Substitutions in an antibody Fv against a PadR family regulator

A helical tyrosine stood out at this site on a PadR family transcriptional regulator from the Terrabacteria group, touched by both chains of the starting antibody. Nothing here was measured: every structure and outcome was a computed prediction.

Target: MQAQMKRGLLDVCVLAALAHGDSYGYQIIKDVPQTLALSESTLYPILRRLSKQGALREYSKEHNGRLRKYYSLTDEGRQQLQSFAADADQIEDVLNYVREGARR

Starting Fv: VH: QVQLVQSGAEVKKPGSSVKVSCKASGYNITEEHSHWVRQAPGQGLEWIGYIKLAFRRREYNQNFKDKATITADESTNTAYMELSSLRSEDTAFYFCARGPDGFDYWGQGTTVTVSS VL: DIQLTQSPSSLSASVGDRVTMSCKSSQSLLLIEEGENILAWYQQKPGKAPKLLIYWANVLESGVPSRFSGSGSGTDFTLTISSLQPEDIATYYCHQGYTPVTFGGGTKLEIK

This is the structural model for those sequences.
């Protein structure tokens, strides 16, 4: 998948990974589709950007005597995810147009 | 109390299939990774794959992608692994285990024996 | 795929001895932004399922005796039993948690 297309999808995939509950970086990497090849170096800039936008919140939680960073989806983040999902039919129409062009 | 209970031992003929179950209690199986691991007699551990039903995620070891099918049933809180086209080298103990950090809970294991 | 090589393949020691065993990875297991190595250690007794001892290379699982410890980072990892007990007879496996998951070949521990 081309890098530009991948970047456009990864933000919403990270939000989607948090939709079922709070999570941490290692688990988010495992939960996002492997076809996107989400790596540590790609994930953490996304988490920082989404935090800065107010789409998610970072906090620390003790686990067996060690602090681990967790992320939770805010109301703003849930709206961003839902807004993207609501455009799915429009996105599908664009993809069909592109596929038809490629057949010619 | 977290517990994983697997179905009983199976004896199968070559070319047939087997489906092993792993019933979870003490947690919701849809929200955790359920892994499958095999161990041939006297051998080490080999990862087969996992499922996390909440995201409809399945990942397989390349060696098992045409051999194993991993599923889960939310209503019964049970994970399944089906092995197809069984061969004698598929004779092993099969374990389910919970992740994603270290595998903290394991099923008791299911012996699958493939013999003519 | 990340390969894990355990050594020695077998080990014999006396009760009370300090025991160490090695797990070497073909690639770094360090998740740099988290500061954690995605490496676990298991104990397996004959006829039983493996039991988690250590995860993230050095975090002791709840209920595991404190004589067990893990160390190392990157590609080189060690499991240590500070004072060997009779019930520690087992085979020990390391495991890395990236996808695809892989296990080491094991170290069989026996007591003299």
């Amino acid at each position: 998948m081309q890098a530009q297309m991948k970047r456009g999808l990864l933000d919403v995939c990270v939000l989607a990974a948090l939709a079922h509950g709070d999570s941490y970086g290692y688990q988010i990497i495992k939960d996002v589709p492997q076809t996107l090849a989400l790596s540590e170096s790609t994930l953490y800039p996304i988490l920082r950007r989404l935090s800065k936008q107010g789409a998610l919140r970072e906090y620390s939680k003790e686990h067996n005597g060690r602090l681990r960073k967790y992320y939770s989806l805010t109301d703003e983040g849930r709206q961003q995810l839902q807004s993207f999902a609501a455009d799915a039919d429009q996105i599908e129409d664009v993809l069909n147009y592109v596929r038809e062009g490629a057949r010619r | 109390q977290v517990q994983l209970v697997q179905s009983g031992a199976e004896v199968k003929k070559p070319g047939s299939s087997v489906k092993v179950s792993c019933k979870a209690s003490g947690y919701n199986i849809t929200e955790e990774h359920s892994h499958w691991v095999r161990q041939a007699p006297g051998q080490g551990l080999e990862w087969i794959g996992y499922i996390k039903l909440a995201f409809r995620r399945r990942e397989y070891n390349q060696n098992f992608k045409d051999k194993a099918t991993i599923t889960a049933d939310e209503s019964t809180n049970t994970a399944y692994m089906e092995l197809s086209s069984l061969r004698s080298e598929d004779t092993a103990f099969y374990f389910c285990a919970r992740g994603p950090d270290g595998f903290d809970y394991w099923g008791q294991g299911t012996t699958v024996t493939v013999s003519s | 795929d990340i390969q894990l090589t355990q050594s020695p393949s077998s080990l014999s020691a006396s009760v009370g001895d300090r025991v160490t065993m090695s797990c070497k990875s073909s690639q770094s297991l360090l998740l740099i932004e988290e500061g954690e190595n995605i490496l676990a250690w298991y104990q397996q007794k004959p006829g039983k399922a493996p039991k988690l001892l250590i995860y993230w290379a050095n975090v002791l699982e709840s209920g595991v005796p404190s004589r067990f410890s893990g160390s190392g980072s990157g590609t080189d990892f060690t499991l240590t039993i500070s004072s060997l007990q009779p019930e520690d007879i087992a085979t020990y496996y390391c495991h890395q948690g990236y996808t695809p998951v892989t296990f080491g070949g094991g170290t069989k521990l026996e007591i003299k």

Numbering runs sequentially along each chain. Each trial modified the current lead, initially the starting Fv, and its substitutions were carried forward only if predicted binding improved.

1. Predicted affinity after heavy-chain H33Y and R57K stood above that of the starting design. Tyr33, in CDR-H1, kept histidine's hydrogen bond to target Asp31 and added packing against Gln27 and Lys30. In CDR-H2, Lys57 traded arginine's packing on target Pro33 for hydrogen bonds to the Lys30 and Val32 backbone. Either could have helped, and both entered the current lead.

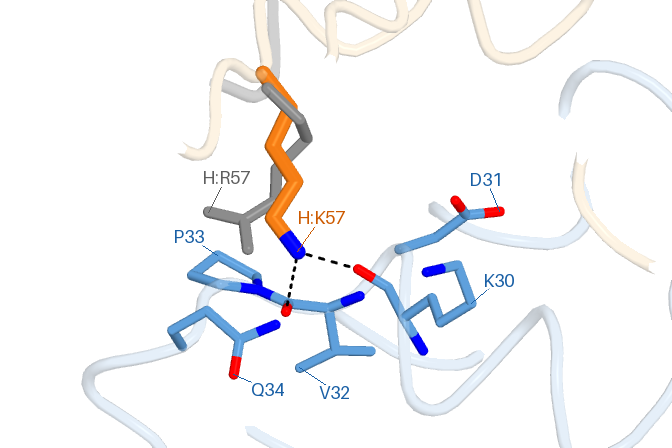
Heavy-chain R57K beside target Lys30 through Gln34, with the old side chain gray, the new one orange and target residues blue. Only one of the repeated predictions is pictured each time, with dashes for its possible hydrogen bonds; the text counts only contacts that most of the models share.

2. When heavy-chain Y33F and light-chain W56I and V59I were introduced, predicted binding declined. Lacking a hydroxyl, Phe33 lost the hydrogen bond to target Asp31, and its Gln27 contact went too. In CDR-L2, Ile56 only grazed target Arg68, where tryptophan had packed, while Ile59 preserved contact with Arg66. The losses on either chain might have been responsible.

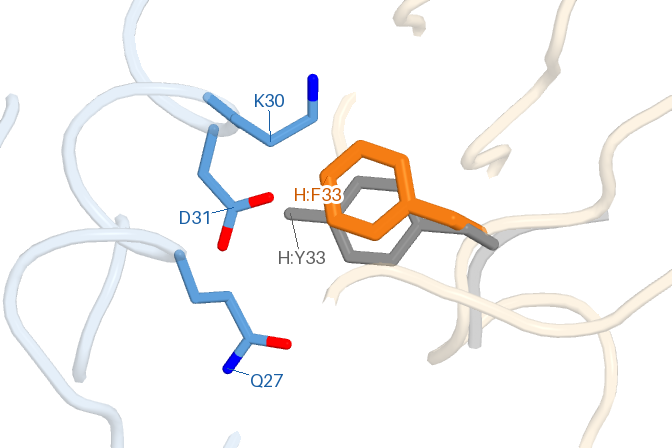
Heavy-chain Y33F with target Gln27, Lys30 and Asp31.

3. The variant with heavy-chain D101Y and light-chain W56Q seemingly had lower predicted affinity than the current lead. Asp101, in CDR-H3, had hydrogen-bonded to target Tyr24 and formed a salt bridge with Arg68; neutral tyrosine instead rested against Tyr26. Gln56 scarcely reached Arg68, so that arginine lost two partners, a loss that a new bridge from light-chain Glu36 apparently did not offset.

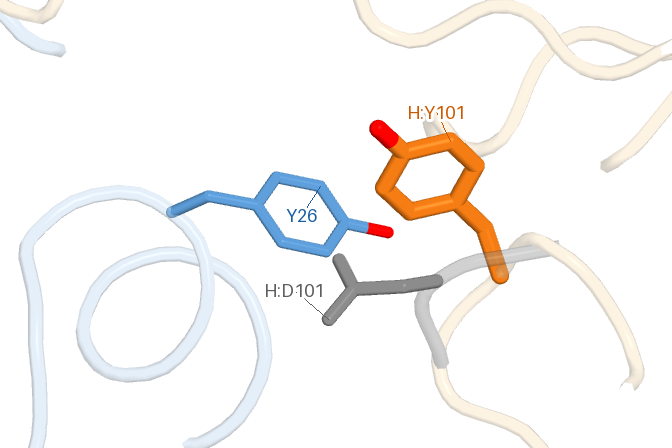
Heavy-chain D101Y near target Tyr26, with the old binder overlaid on the new pose.

4. Heavy-chain F55W with light-chain E36V was expected to weaken binding greatly. Phe55, in CDR-H2, had nestled against target Ala17, His20 and Asp31, while Glu36, in CDR-L1, had paired with Arg66. The variant could not be placed reliably on the target, so crowding by the larger ring was only a conjecture.

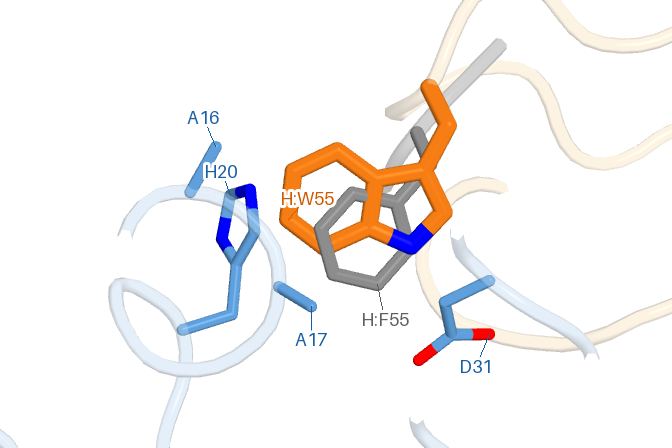
Heavy-chain F55W with target Ala16, Ala17, His20 and Asp31.

5. The modeled complex suggested that heavy-chain A54L and P100L with light-chain E33Y tightened binding greatly. Leu54 still packed on target His20, though without alanine's backbone hydrogen bond. In CDR-H3, Leu100 spread across target Tyr24, Tyr26, Gln27 and Lys30, where proline had engaged only Lys30. Light-chain Tyr33 added target Ser41 to glutamate's Glu40 and Tyr44 contacts and removed a negative charge beside Glu40. Broader packing plausibly helped, and all three joined the current lead.

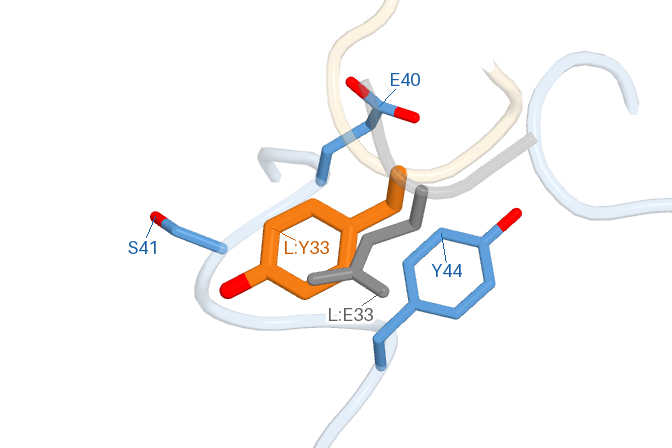
Light-chain E33Y with target Glu40, Ser41 and Tyr44.

6. The complex bearing light-chain Y55D, L60Y and G97R was predicted to be looser than the current lead's. Framework Tyr55 had packed against and hydrogen-bonded to target His63 and Asn64; neither Asp55 nor Tyr60 held a lasting contact. In CDR-L3, Arg97 lost glycine's backbone bond to target Tyr26 and brought positive charge near Lys30, suggesting repulsion. Heavy-chain Asp101 also lost its bonds.

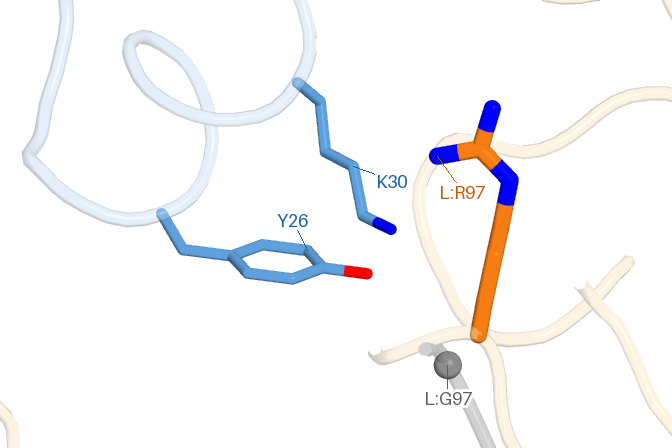
Light-chain G97R with target Tyr26 and Lys30.

7. Computed affinity after heavy-chain Y33R and light-chain L31I and I38T fell below the current lead's. Arg33 gained a salt bridge to target Asp31, and Ile31 preserved leucine's packing on Tyr26 and Glu40. However, the smaller, polar Thr38 hardly reached target Tyr26, which isoleucine had covered. That lost packing may have outweighed the new charge pair.

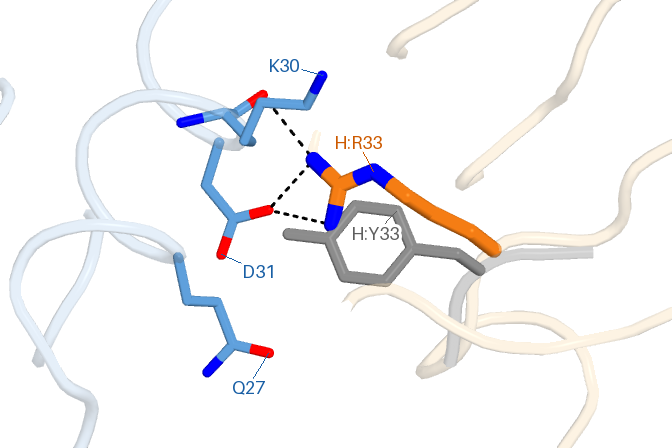
Heavy-chain Y33R with target Gln27, Lys30 and Asp31.

8. With heavy-chain F103L and light-chain E36I, predicted binding held roughly steady. Neither residue at heavy-chain 103 made lasting target contact. Ile36 gave up the salt bridge to target Arg66, which therefore seemed dispensable. This cast suspicion on the tryptophan in trial 4, although valine was never tested alone.

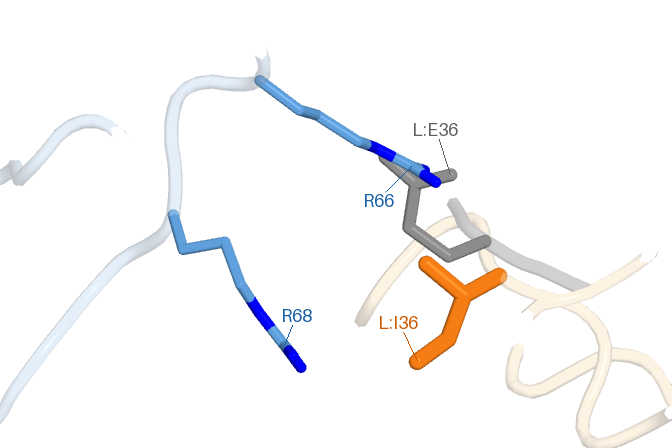
Light-chain E36I with target Arg66 and Arg68.

9. The light-chain E36I and G97S variant appeared to have about the same predicted affinity as the current lead. Ile36 again lacked the salt bridge, this time leaning on target Arg68. Ser97 kept both backbone hydrogen bonds to target Tyr26 and Lys30, suggesting that a small, neutral side chain fitted there.

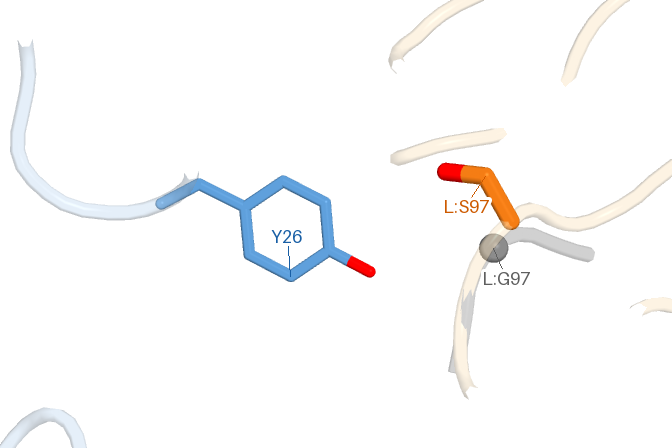
Light-chain G97S with target Tyr26.

10. Heavy-chain F55V with light-chain V59S was expected to leave binding essentially unchanged. Val55 lost target Ala17 but retained His20 and Asp31, so a full ring seemed unnecessary. Ser59, like valine, only brushed target Asn64 and Arg66.

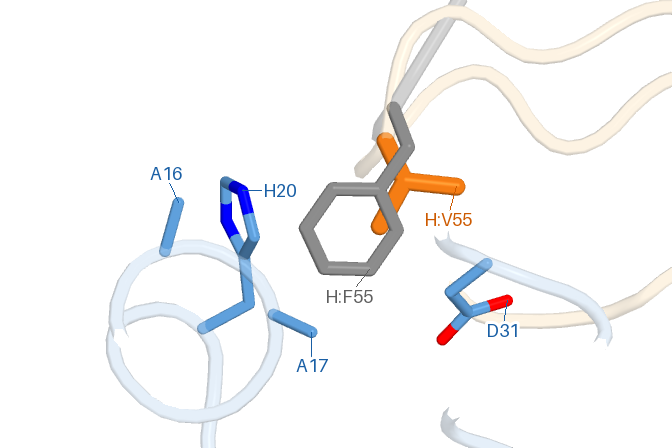
Heavy-chain F55V with target Ala16, Ala17, His20 and Asp31.

11. Modeling suggested that heavy-chain L54F and K57R loosened binding. Phe54 took over leucine's packing on target His20, but neighboring Phe55 lost its own contact there. Arg57 lay against target Asp31, Pro33 and Gln34 without lysine's backbone bonds. As in trial 1, lysine's compact charged tip seemed better suited to those carbonyls.

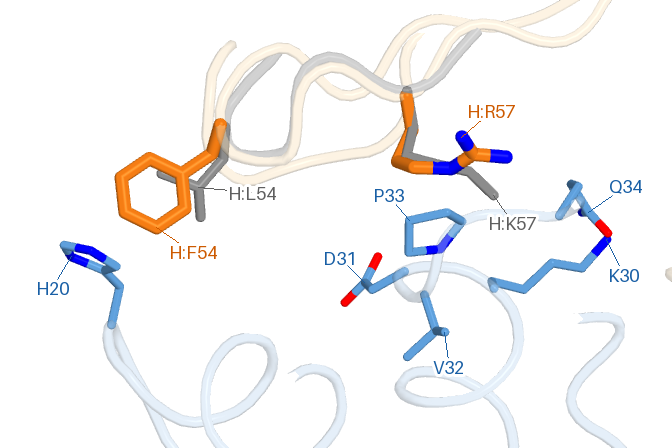
Heavy-chain K57R and L54F with target His20 and Lys30 through Gln34.

12. The complex carrying heavy-chain L54H and K57E with light-chain V59Q was likely looser, by prediction. His54 kept the target His20 contact, and Gln59 gained a hydrogen bond to Asn64 and packing on Arg66. Glu57, however, could not donate hydrogen bonds to the target Lys30 and Val32 carbonyls, and its charge probably suited nearby Asp31 poorly.

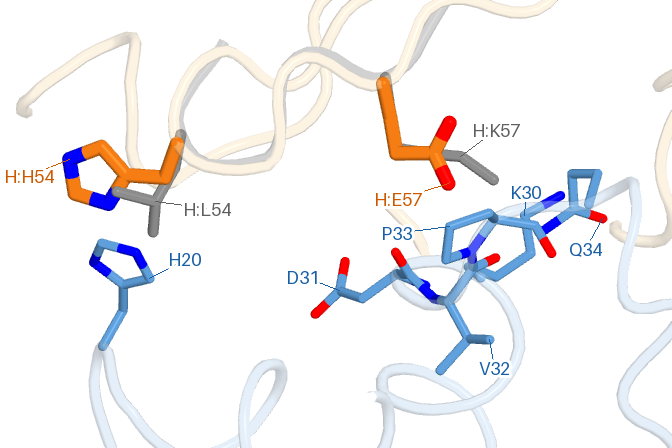
Heavy-chain K57E and L54H with target His20 and Lys30 through Gln34.

13. Predicted affinity after heavy-chain L54H, K57D and L100W stood far below the current lead's. No dependable binding arrangement emerged. Asp57 presumably shared glutamate's drawbacks, and tryptophan may have been too bulky for leucine's place among target Tyr24, Tyr26, Gln27 and Lys30, but neither idea could be checked against contacts.

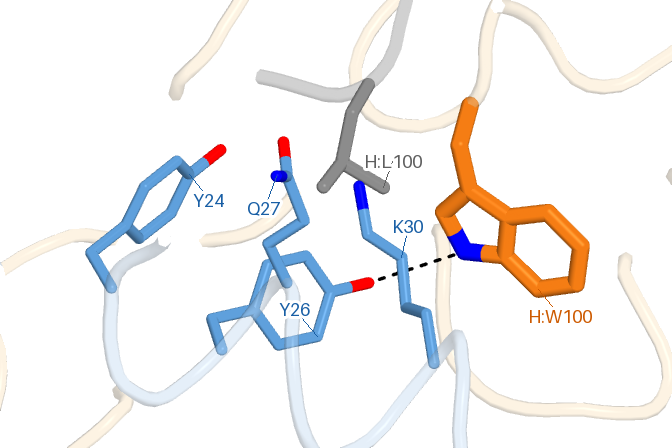
Heavy-chain L100W with target Tyr24, Tyr26, Gln27 and Lys30.

14. When heavy-chain Y33Q and light-chain E34R were introduced, predicted binding declined sharply. Gln33 lost the bond to target Asp31 and scarcely met Lys30. Glu34, in CDR-L1, had hydrogen-bonded to target Tyr44, Glu40 and the backbone of Gly25 and Tyr26, at a helix start where negative charge is generally favorable. Arg34 abandoned this network for the target Leu67 backbone, close to like-charged Lys69. Both changes plausibly contributed.

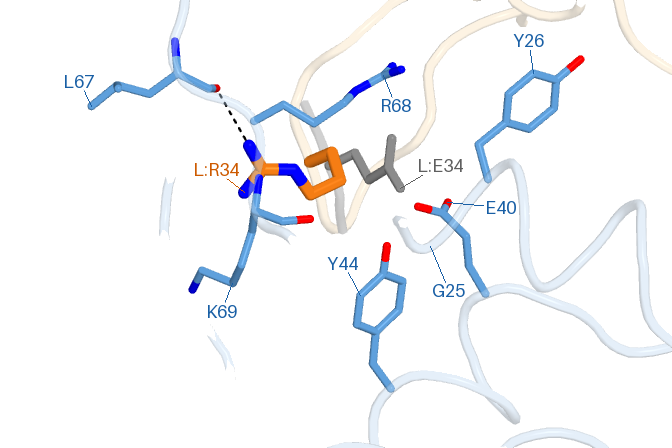
Light-chain E34R with target Gly25, Tyr26, Glu40, Tyr44 and Leu67 through Lys69.

15. The variant with heavy-chain Y33W and light-chain I32V and Y33H seemingly had lower computed affinity. Heavy-chain Trp33 packed on target Lys30 and Asp31 but lacked tyrosine's hydrogen bond. Light-chain Val32 and His33 kept their backbone bonds to target Glu40, though the smaller ring lost Ser41. Either tyrosine's removal could have mattered.

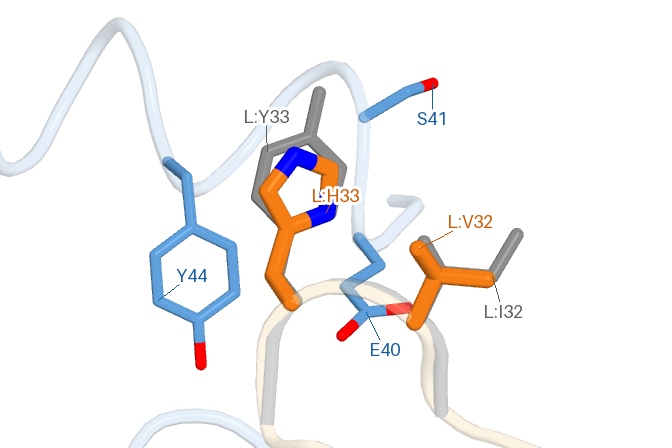
Light-chain Y33H and I32V with target Glu40, Ser41 and Tyr44.

16. Heavy-chain D101E with light-chain N58D was expected to leave binding about as it was. Glu101 reproduced aspartate's bonds to target Tyr24 and Arg68, suggesting that charge mattered more than length. In CDR-L2, Asp58 turned a hydrogen bond with target Arg66 into a salt bridge, without evident benefit.

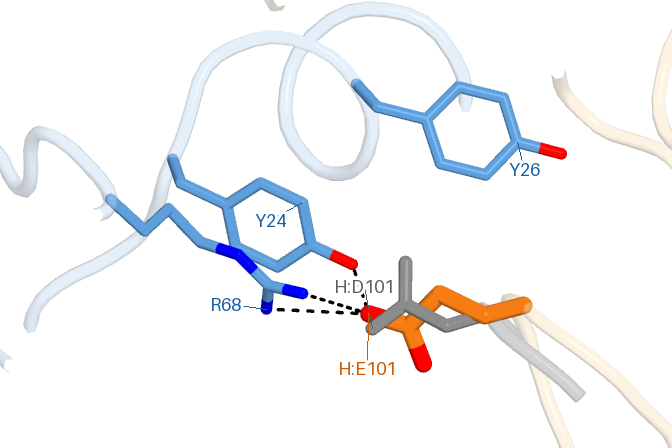
Heavy-chain D101E with target Tyr24, Tyr26 and Arg68.

The best design came from trial 5 and carried heavy-chain H33Y, A54L, R57K and P100L with light-chain E33Y. It was predicted to bind far better than the start, with moderate confidence in its interface.

Final Fv: VH: QVQLVQSGAEVKKPGSSVKVSCKASGYNITEEYSHWVRQAPGQGLEWIGYIKLLFRKREYNQNFKDKATITADESTNTAYMELSSLRSEDTAFYFCARGLDGFDYWGQGTTVTVSS VL: DIQLTQSPSSLSASVGDRVTMSCKSSQSLLLIYEGENILAWYQQKPGKAPKLLIYWANVLESGVPSRFSGSGSGTDFTLTISSLQPEDIATYYCHQGYTPVTFGGGTKLEIK

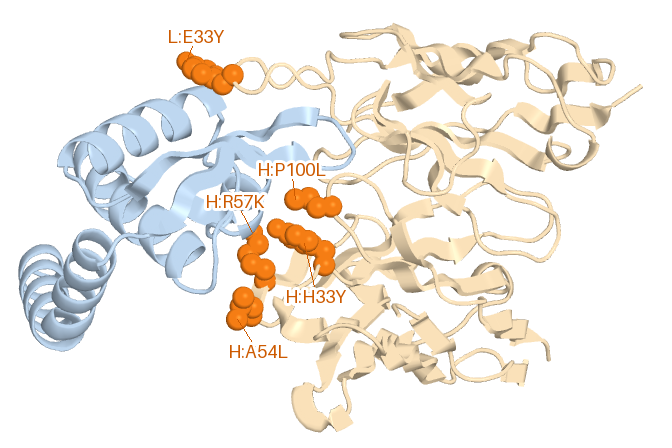
The final complex, with the target pale blue, the binder pale orange and side chains differing from the start as orange spheres.

Substitutions always came in groups, so individual preferences remained inferences. Around the target's Tyr26–Asp31 helix, the predictions favored heavy-chain Tyr33 for packing plus a hydrogen bond, Lys57 for the backbone carbonyls, and Leu100 for nonpolar contact, joined by light-chain Ile38 and a small residue at light-chain 97. Target His20 suited moderate hydrophobic side chains at heavy-chain 54 and 55. The target's Glu40–Tyr44 patch suited light-chain Tyr33 and Glu34. Target Arg68 favored an acid at heavy-chain 101 and light-chain Trp56, while His63 and Asn64 favored light-chain Tyr55. Salt bridges to target Arg66 seemed optional. The predictions argued against tryptophan at heavy-chain 55 or 100, acids at heavy-chain 57, and arginine at light-chain 34 or 97.